The target was the EVE domain-containing protein from Rhodococcus sp. RD6.2.

Target sequence: MVGFMDRKTFVLLWDGSENGYPAKDRARDRQLTAQGRKAPTRWSFGQGHGDPHIGDRVFLHRTGKRNGIIASGWILADGVEWATHWSDSNALAPYIQVEWDVLVHTDDRLVYEAMKHGMPEFRFPILNSGRAVHSPSDHDLEIAWEKHLAGGERAG

Starting binder sequence: MSRRYEGLTREERIQEEFLERLEEAALVLYDFLNYEADDDESERRAEEIVRELIRVSSAVNQGDFSGFDAVIEGFEQFIADERRRRR

Backbone model:
Amino acid sequence: MVGFMDRKTFVLLWDGSENGYPAKDRARDRQLTAQGRKAPTRWSFGQGHGDPHIGDRVFLHRTGKRNGIIASGWILADGVEWATHWSDSNALAPYIQVEWDVLVHTDDRLVYEAMKHGMPEFRFPILNSGRAVHSPSDHDLEIAWEKHLAGGERAG
Amino acid sequence: MSRRYEGLTREERIQEEFLERLEEAALVLYDFLNYEADDDESERRAEEIVRELIRVSSAVNQGDFSGFDAVIEGFEQFIADERRRRR
């Protein structure tokens, strides 16, 4: 039923904390994606809403001082899986299975101001993990990300 | 046509109004962090409030408004403290 007809784009959040994404894991995942490989991981999907499906697009947004997009990837399974919260063994959190196709260093992020410039119809800021990015902003975000990754090597 | 309120029930509209106020506070803090912060303590406080705004925003999306007043009061106190410090 689902698939190409209804692909969605979501933004996931990382607060810059070591506990949220350890430096060793980030370095490993950056190297994998730099080699053209996928970096599988699990990520919190807000309150479990949003109806994520296999093949949906995700971007990882660092919040706070060094805000911006640091990763892109794809959802690997339908829905959320409720599992023990990473910091509270008595609580459940909703997780999605994702694979990054690109992860950059925070210093190489698509900075927040460039996102805002590239996505003129999108309502900023993004305050919820799992925030949906609706047309045309999903397309705008892809273009802004691709331009950023090209490093400004465009002719012209 | 504004998409923020399009097709929303009354309850969903109320949630969006709370989210809008949280978003406005976050934009001010991002501007502070990007352009105005000049000491580590002010940066730390601003980043903590941003994390709190995110946490409360998630709760508001679930219809839980209980944290709203506290985070907005903390934000307003931070702004007042920064204005006093910079006079």
């Amino acid at each position: 039923m689902v698939g190409f007809m209804d692909r969605k784009t979501f933004v996931l959040l990382w607060d810059g904390s070591e506990n949220g994404y350890p430096a060793k894991d980030r370095a490993r995942d950056r190297q994998l994606t730099a080699q053209g490989r996928k970096a599988p991981t699990r990520w919190s999907f807000g309150q479990g809403h949003g109806d994520p499906h296999i093949g949906d697009r995700v971007f990882l947004h660092r919040t706070g001082k060094r805000n911006g997009i640091i990763a892109s990837g794809w959802i690997l399974a339908d829905g959320v899986e409720w599992a023990t919260h990473w910091s509270d063994s008595n609580a459940l959190a909703p997780y999605i299975q994702v694979e990054w196709d690109v992860l950059v260093h925070t210093d190489d992020r698509l900075v927040y101001e460039a996102m805002k410039h590239g996505m003129p119809e999108f309502r900023f800021p993004i305050l919820n993990s799992g925030r949906a990015v609706h047309s045309p902003s999903d397309h705008d975000l892809e273009i802004a990300w691709e331009k950023h990754l090209a490093g400004g090597e465009r002719a012209g | 046509m504004s998409r923020r309120y399009e097709g929303l029930t009354r309850e969903e509209r109320i949630q969006e109004e709370f989210l809008e106020r949280l978003e406005e506070a976050a934009l001010v803090l991002y501007d502070f962090l990007n352009y105005e912060a000049d000491d580590d303590e002010s940066e730390r406080r601003a980043e903590e409030i941003v994390r709190e705004l995110i946490r409360v925003s998630s709760a508001v999306n679930q219809g839980d408004f209980s944290g709203f007043d506290a985070v907005i009061e903390g934000f307003e106190q931070f702004i007042a403290d920064e204005r006093r410090r910079r006079r």

All structures and binding outcomes described here were computed, not measured.

Judged against the starting design, the S58L candidate's predicted hold on the target was far looser. On binder helix 2, S58 had only grazed target Q47 and N128. Leucine settled against target G46 and Q47, while binder A26 lost contact with target L127, suggesting that the extra bulk displaced the binder.

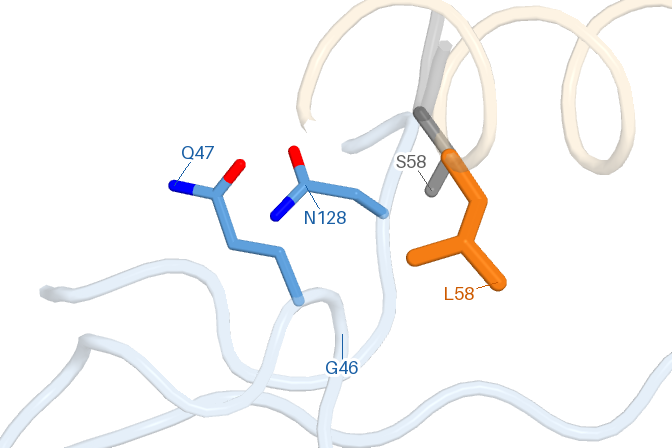
S58L beside target G46, Q47 and N128, with the old side chain gray, the new one orange and target residues blue. In every panel, a dashed line is a polar contact in that particular model; the text goes by what most predictions agree on, which may be fewer bonds.

R4H/R51K was predicted to be unfavorable for binding. Binder loop residue R4 had rested against target R123 despite their like charges, and R51 on helix 2 against target D15. Neither new residue kept a steady contact. The lost packing may have outweighed any relief from repulsion, though neither replacement was tested alone.

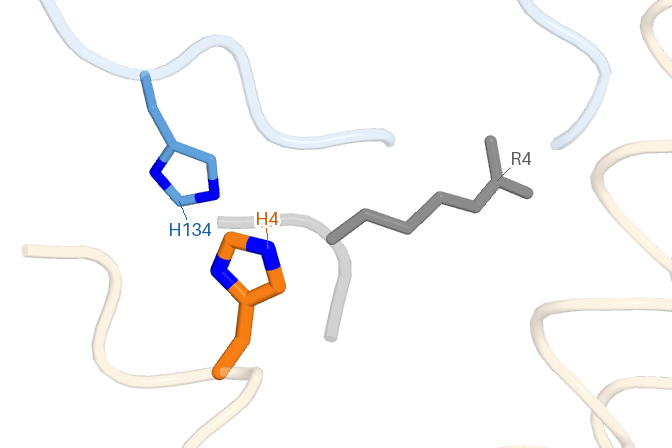
R4H near target H134, with the old binder laid onto the new pose.

Due to E23W/E43L, the modelled interaction was severely undermined. E23 on binder helix 1 had formed a salt bridge with target R123, and E43 on helix 2 another with target K65. Hydrophobic side chains could supply neither charge pair, a plausible reason why this candidate could not be placed reliably on the target.

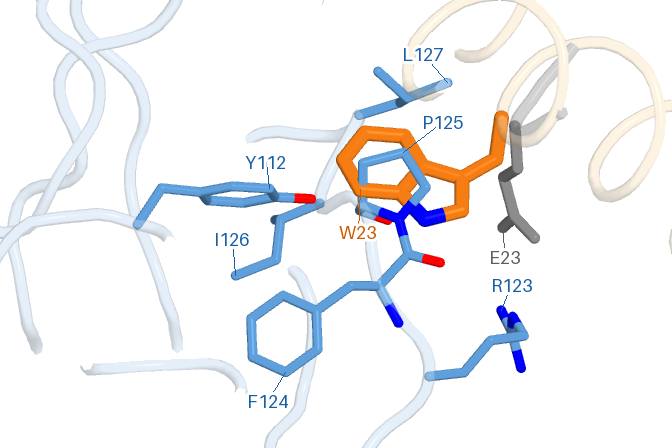
E23W laid onto the earlier design's pose, with target Y112, R123, F124, P125, I126 and L127.

E43R left the binder's predicted hold far looser than that of the running best, still the starting design. No dependable binding arrangement emerged. Exchanging glutamate for arginine beside target K65 probably turned attraction into repulsion.

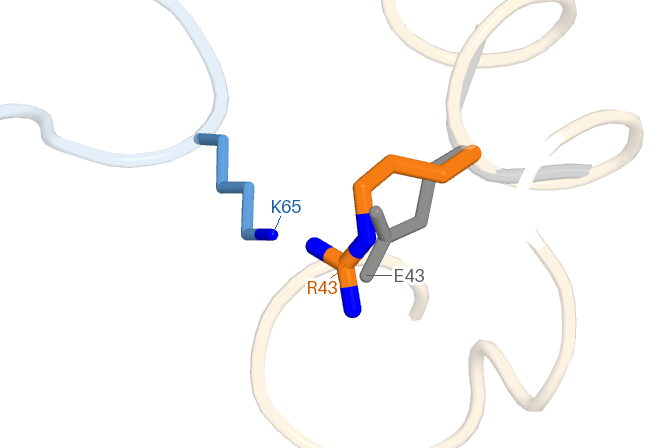
E43R laid onto the earlier design's pose, beside target K65.

The binder was changed by N61M/Q62A, and a predicted enhancement of binding followed. On helix 2, methionine lay against target N128, where asparagine had made a hydrogen bond, while alanine gave up most of glutamine's contact with target Q47. Elsewhere, binder N34 gained a hydrogen bond to target N67. Flexible nonpolar packing may have suited this edge, but neither replacement could be credited separately. Both were carried forward in the new running best.

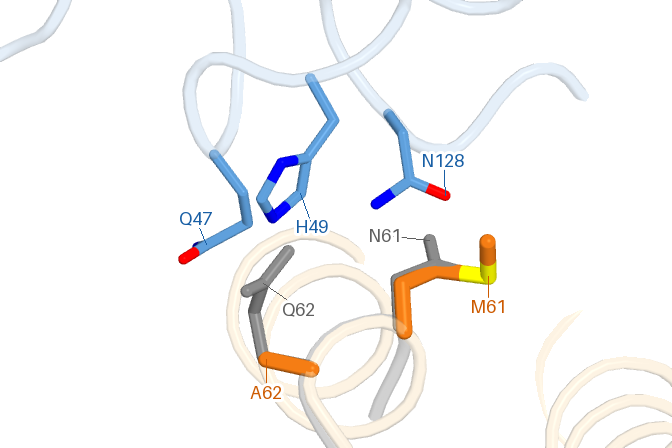
N61M/Q62A with target Q47, H49 and N128.

Compared with the running best, the V28A/N34D candidate's computed hold was neither firmer nor looser, and it was set aside. Position 28 on binder helix 1 had no lasting target contact with either side chain. Aspartate at 34 lost the hydrogen bond to target N67, perhaps offset by a new salt bridge between binder E47 and target R62.

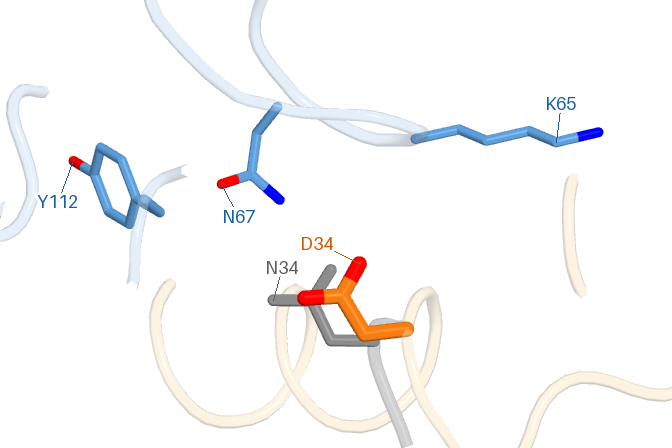
N34D with target K65, N67 and Y112.

N34K/S58H was strongly unfavorable for predicted binding. It removed the asparagine bonded to target N67 and enlarged the small residue near target Q47 and N128. The resulting complex was too uncertain for its contacts to explain the loss, although crowding at binder position 58 would fit the S58L result.

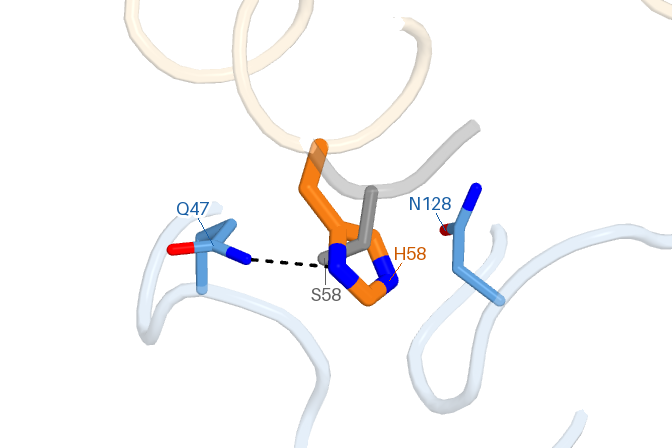
S58H with target Q47 and N128.

With L33I/N34D, the computed interaction was greatly undermined. On binder helix 1, L33 had covered target G64 and K65, whereas isoleucine reached only K65. D34 again lacked the bond to target N67, and binder S57 lost its hydrogen bond to target N128. Since N34D had been tolerated alongside V28A, suspicion fell on isoleucine, which branches closer to the backbone, or on the combination.

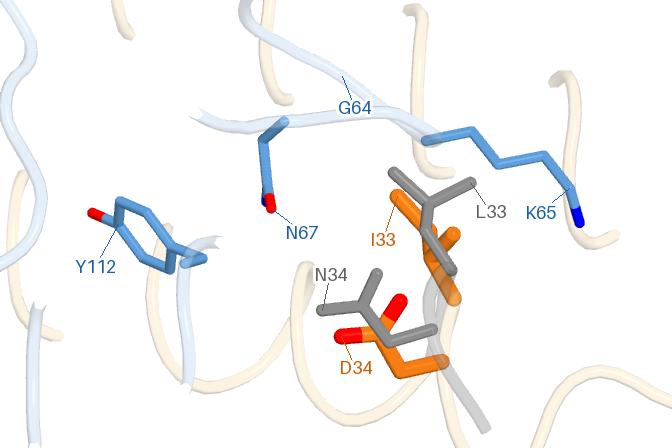
L33I/N34D with target G64, K65, N67 and Y112.

I54F left the modelled hold much looser than in the running best. Both side chains, on binder helix 2, nestled against target L13, T63 and L127. With phenylalanine, however, binder L33 and N34 lost their contacts, while binder E12 and E16 met target H49. The larger ring apparently kept its local partners by shifting the rest of the binder.

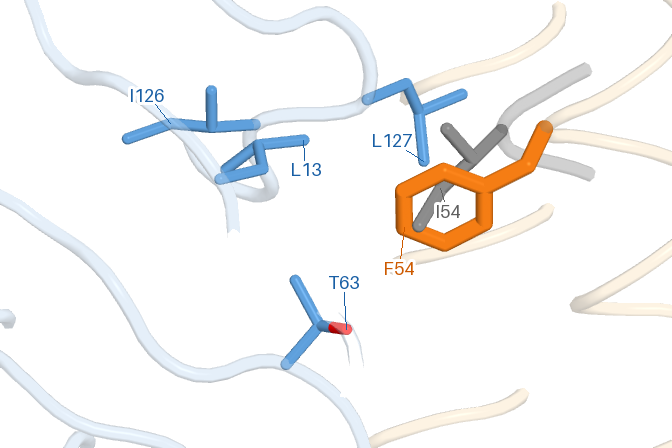
I54F with target L13, T63, I126 and L127.

The replacement L27E was made, and what followed was enhanced predicted binding. Leucine on binder helix 1 had leaned on target P125. Glutamate kept that contact, added packing and a hydrogen bond with target Y112, and formed a salt bridge with target K116. Its carbon stem seemed to do leucine's job while its carboxylate reached polar partners. This candidate became the running best.

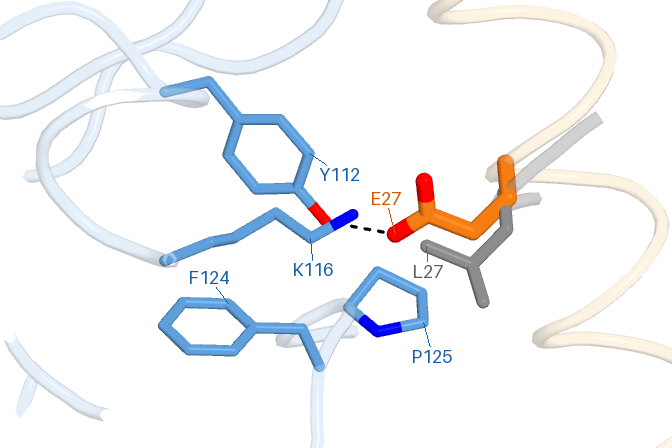
L27E with target Y112, K116, F124 and P125.

Judged against that running best, the Y35E candidate's expected hold was neither firmer nor looser. Tyrosine on binder helix 1 had only brushed target E113, and glutamate found no steady partner, so there was probably little to lose. Tyrosine was retained.

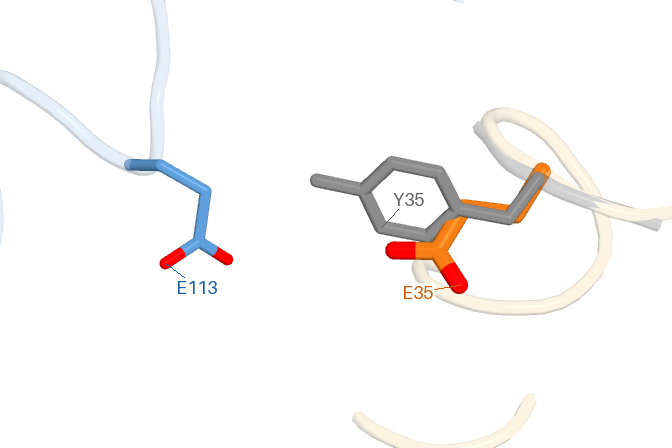
Y35E with target E113.

E27G/L33Q was computed to be highly unfavorable for binding. Glycine surrendered the interactions with target Y112 and K116, and glutamine scarcely reached target G64 and K65. The salt bridge from binder E43 to target K65 also disappeared. Glycine may additionally have destabilized helix 1, but the cost could not be divided between the replacements.

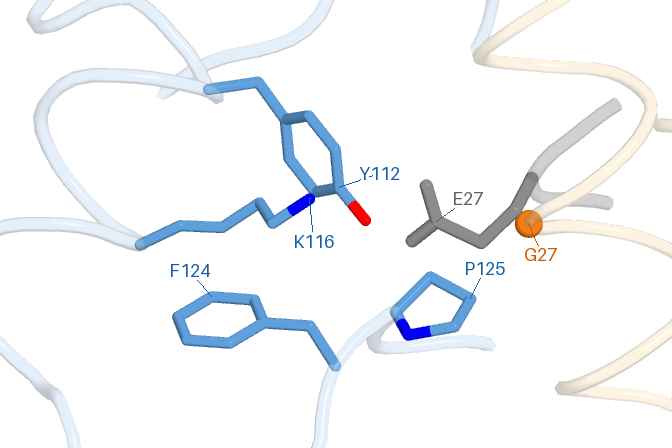
E27G with target Y112, K116, F124 and P125.

Under Y35R, the predicted interaction was undisturbed. Arginine might have paired with target E113, which tyrosine had skimmed, but it made no persistent contact. Opposite charges had now fared alike at binder position 35, suggesting a peripheral site. The running best stood.

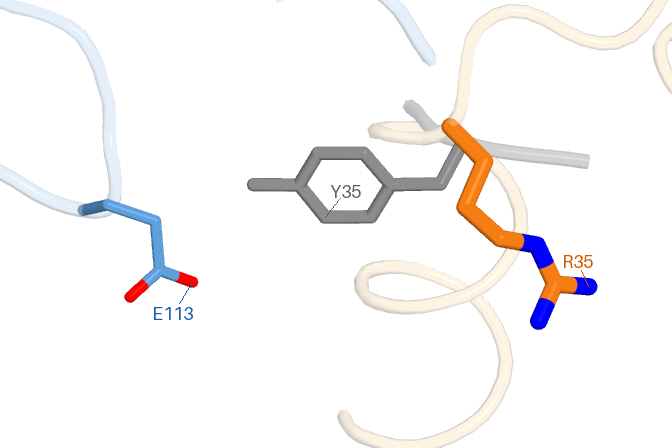
Y35R with target E113.

E23Q left the binder's computed hold looser than that of the running best. Glutamine preserved the packing on target P125 and L127 and added a hydrogen bond to the P125 backbone, but lost the salt bridge to target R123. Binder N34 and M61 also lost contacts. Because the two side chains are so similar in shape, the charge was the likely difference.

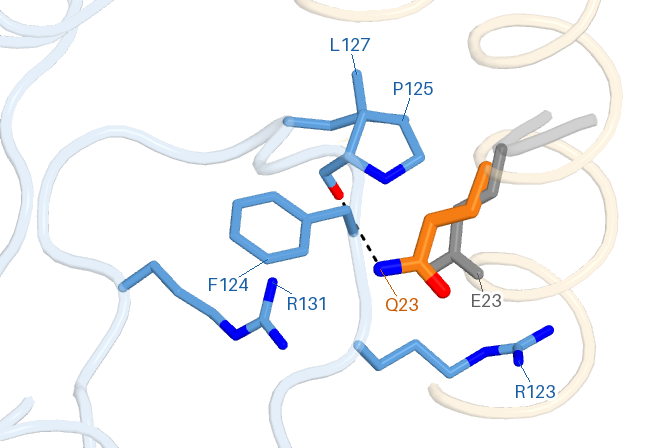
E23Q with target R123, F124, P125, L127 and R131.

The binder was changed by E47Y/I54H, with no net effect on predicted binding. On helix 2, tyrosine lost glutamate's hydrogen bond to the backbone of target K65. Histidine left target L13 but stayed against T63 and L127, bonding to the latter's backbone. New hydrogen bonds from binder N34 and S58 may have helped balance the losses. Neither replacement was kept.

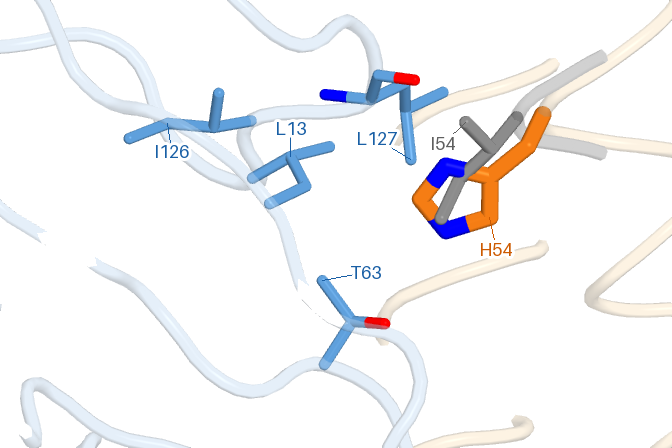
I54H with target L13, T63, I126 and L127.

Set against the running best, the L33N/E43R candidate's predicted hold was far looser. It gave up the leucine lying on target G64 and K65 and the glutamate paired with K65, and no trustworthy complex was obtained. E43R had been very damaging alone, so the contribution of L33N remained unknown.

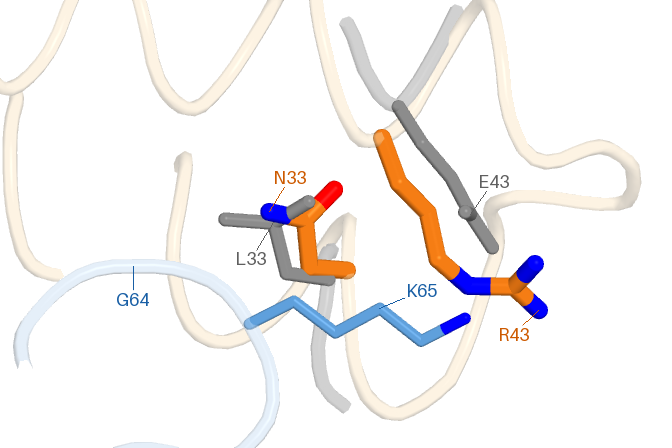
L33N/E43R laid onto the earlier design's pose, with target G64 and K65.

Y30F was favorable for modelled binding. On binder helix 1, tyrosine had contacted target G64, N67 and Y112. Phenylalanine kept G64 and Y112 and exchanged N67 for P125, while binder N34 gained packing on target K65 and a hydrogen bond to the G64 backbone. Removing the hydroxyl, which made no hydrogen bond to the target in the running best, may have let the ring settle into less polar surroundings. The replacement was kept.

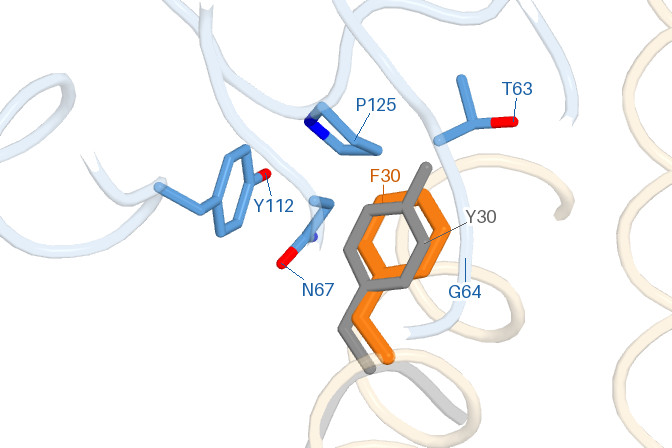
Y30F with target T63, G64, N67, Y112 and P125.

The best design overall carried L27E/Y30F/N61M/Q62A. It was predicted to bind far better than the starting design, with a confidently modelled interface.

Final binder sequence: MSRRYEGLTREERIQEEFLERLEEAAEVLFDFLNYEADDDESERRAEEIVRELIRVSSAVMAGDFSGFDAVIEGFEQFIADERRRRR

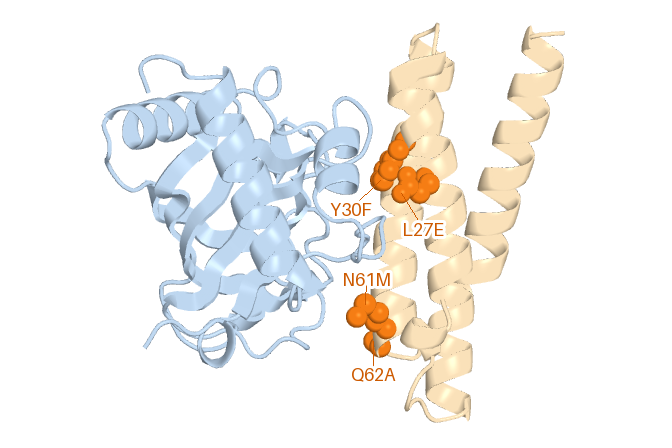
The whole final complex, with the target pale blue, the binder pale orange and side chains that differ from the start as orange spheres.

Taken together, the predictions favored a binder with closely fitted nonpolar packing, flanked by acidic side chains facing the target's basic residues. Glutamate was favored at binder position 27, beside target Y112 and K116, and at 43, beside target K65. It also outperformed glutamine at 23, although its salt bridge to target R123 was absent from the final model.

For packing, the predictions favored phenylalanine at binder position 30 against target G64, Y112 and P125, leucine at 33 against target G64 and K65, and isoleucine at 54 against target L13, T63 and L127. Histidine at 54 was tolerated together with E47Y. Support for binder L33, for R51 facing target D15, and for M61 and A62 near target N128 and Q47 came only from paired replacements. Binder position 35 accepted either charge, even though its tyrosine hydrogen-bonded to target E113 in the final model.

The predictions argued against a positive charge at binder position 43, loss of the charge at 23, a ring as large as phenylalanine at 54, bulky side chains at 58, and stripping the contacts from 27 and 33 together.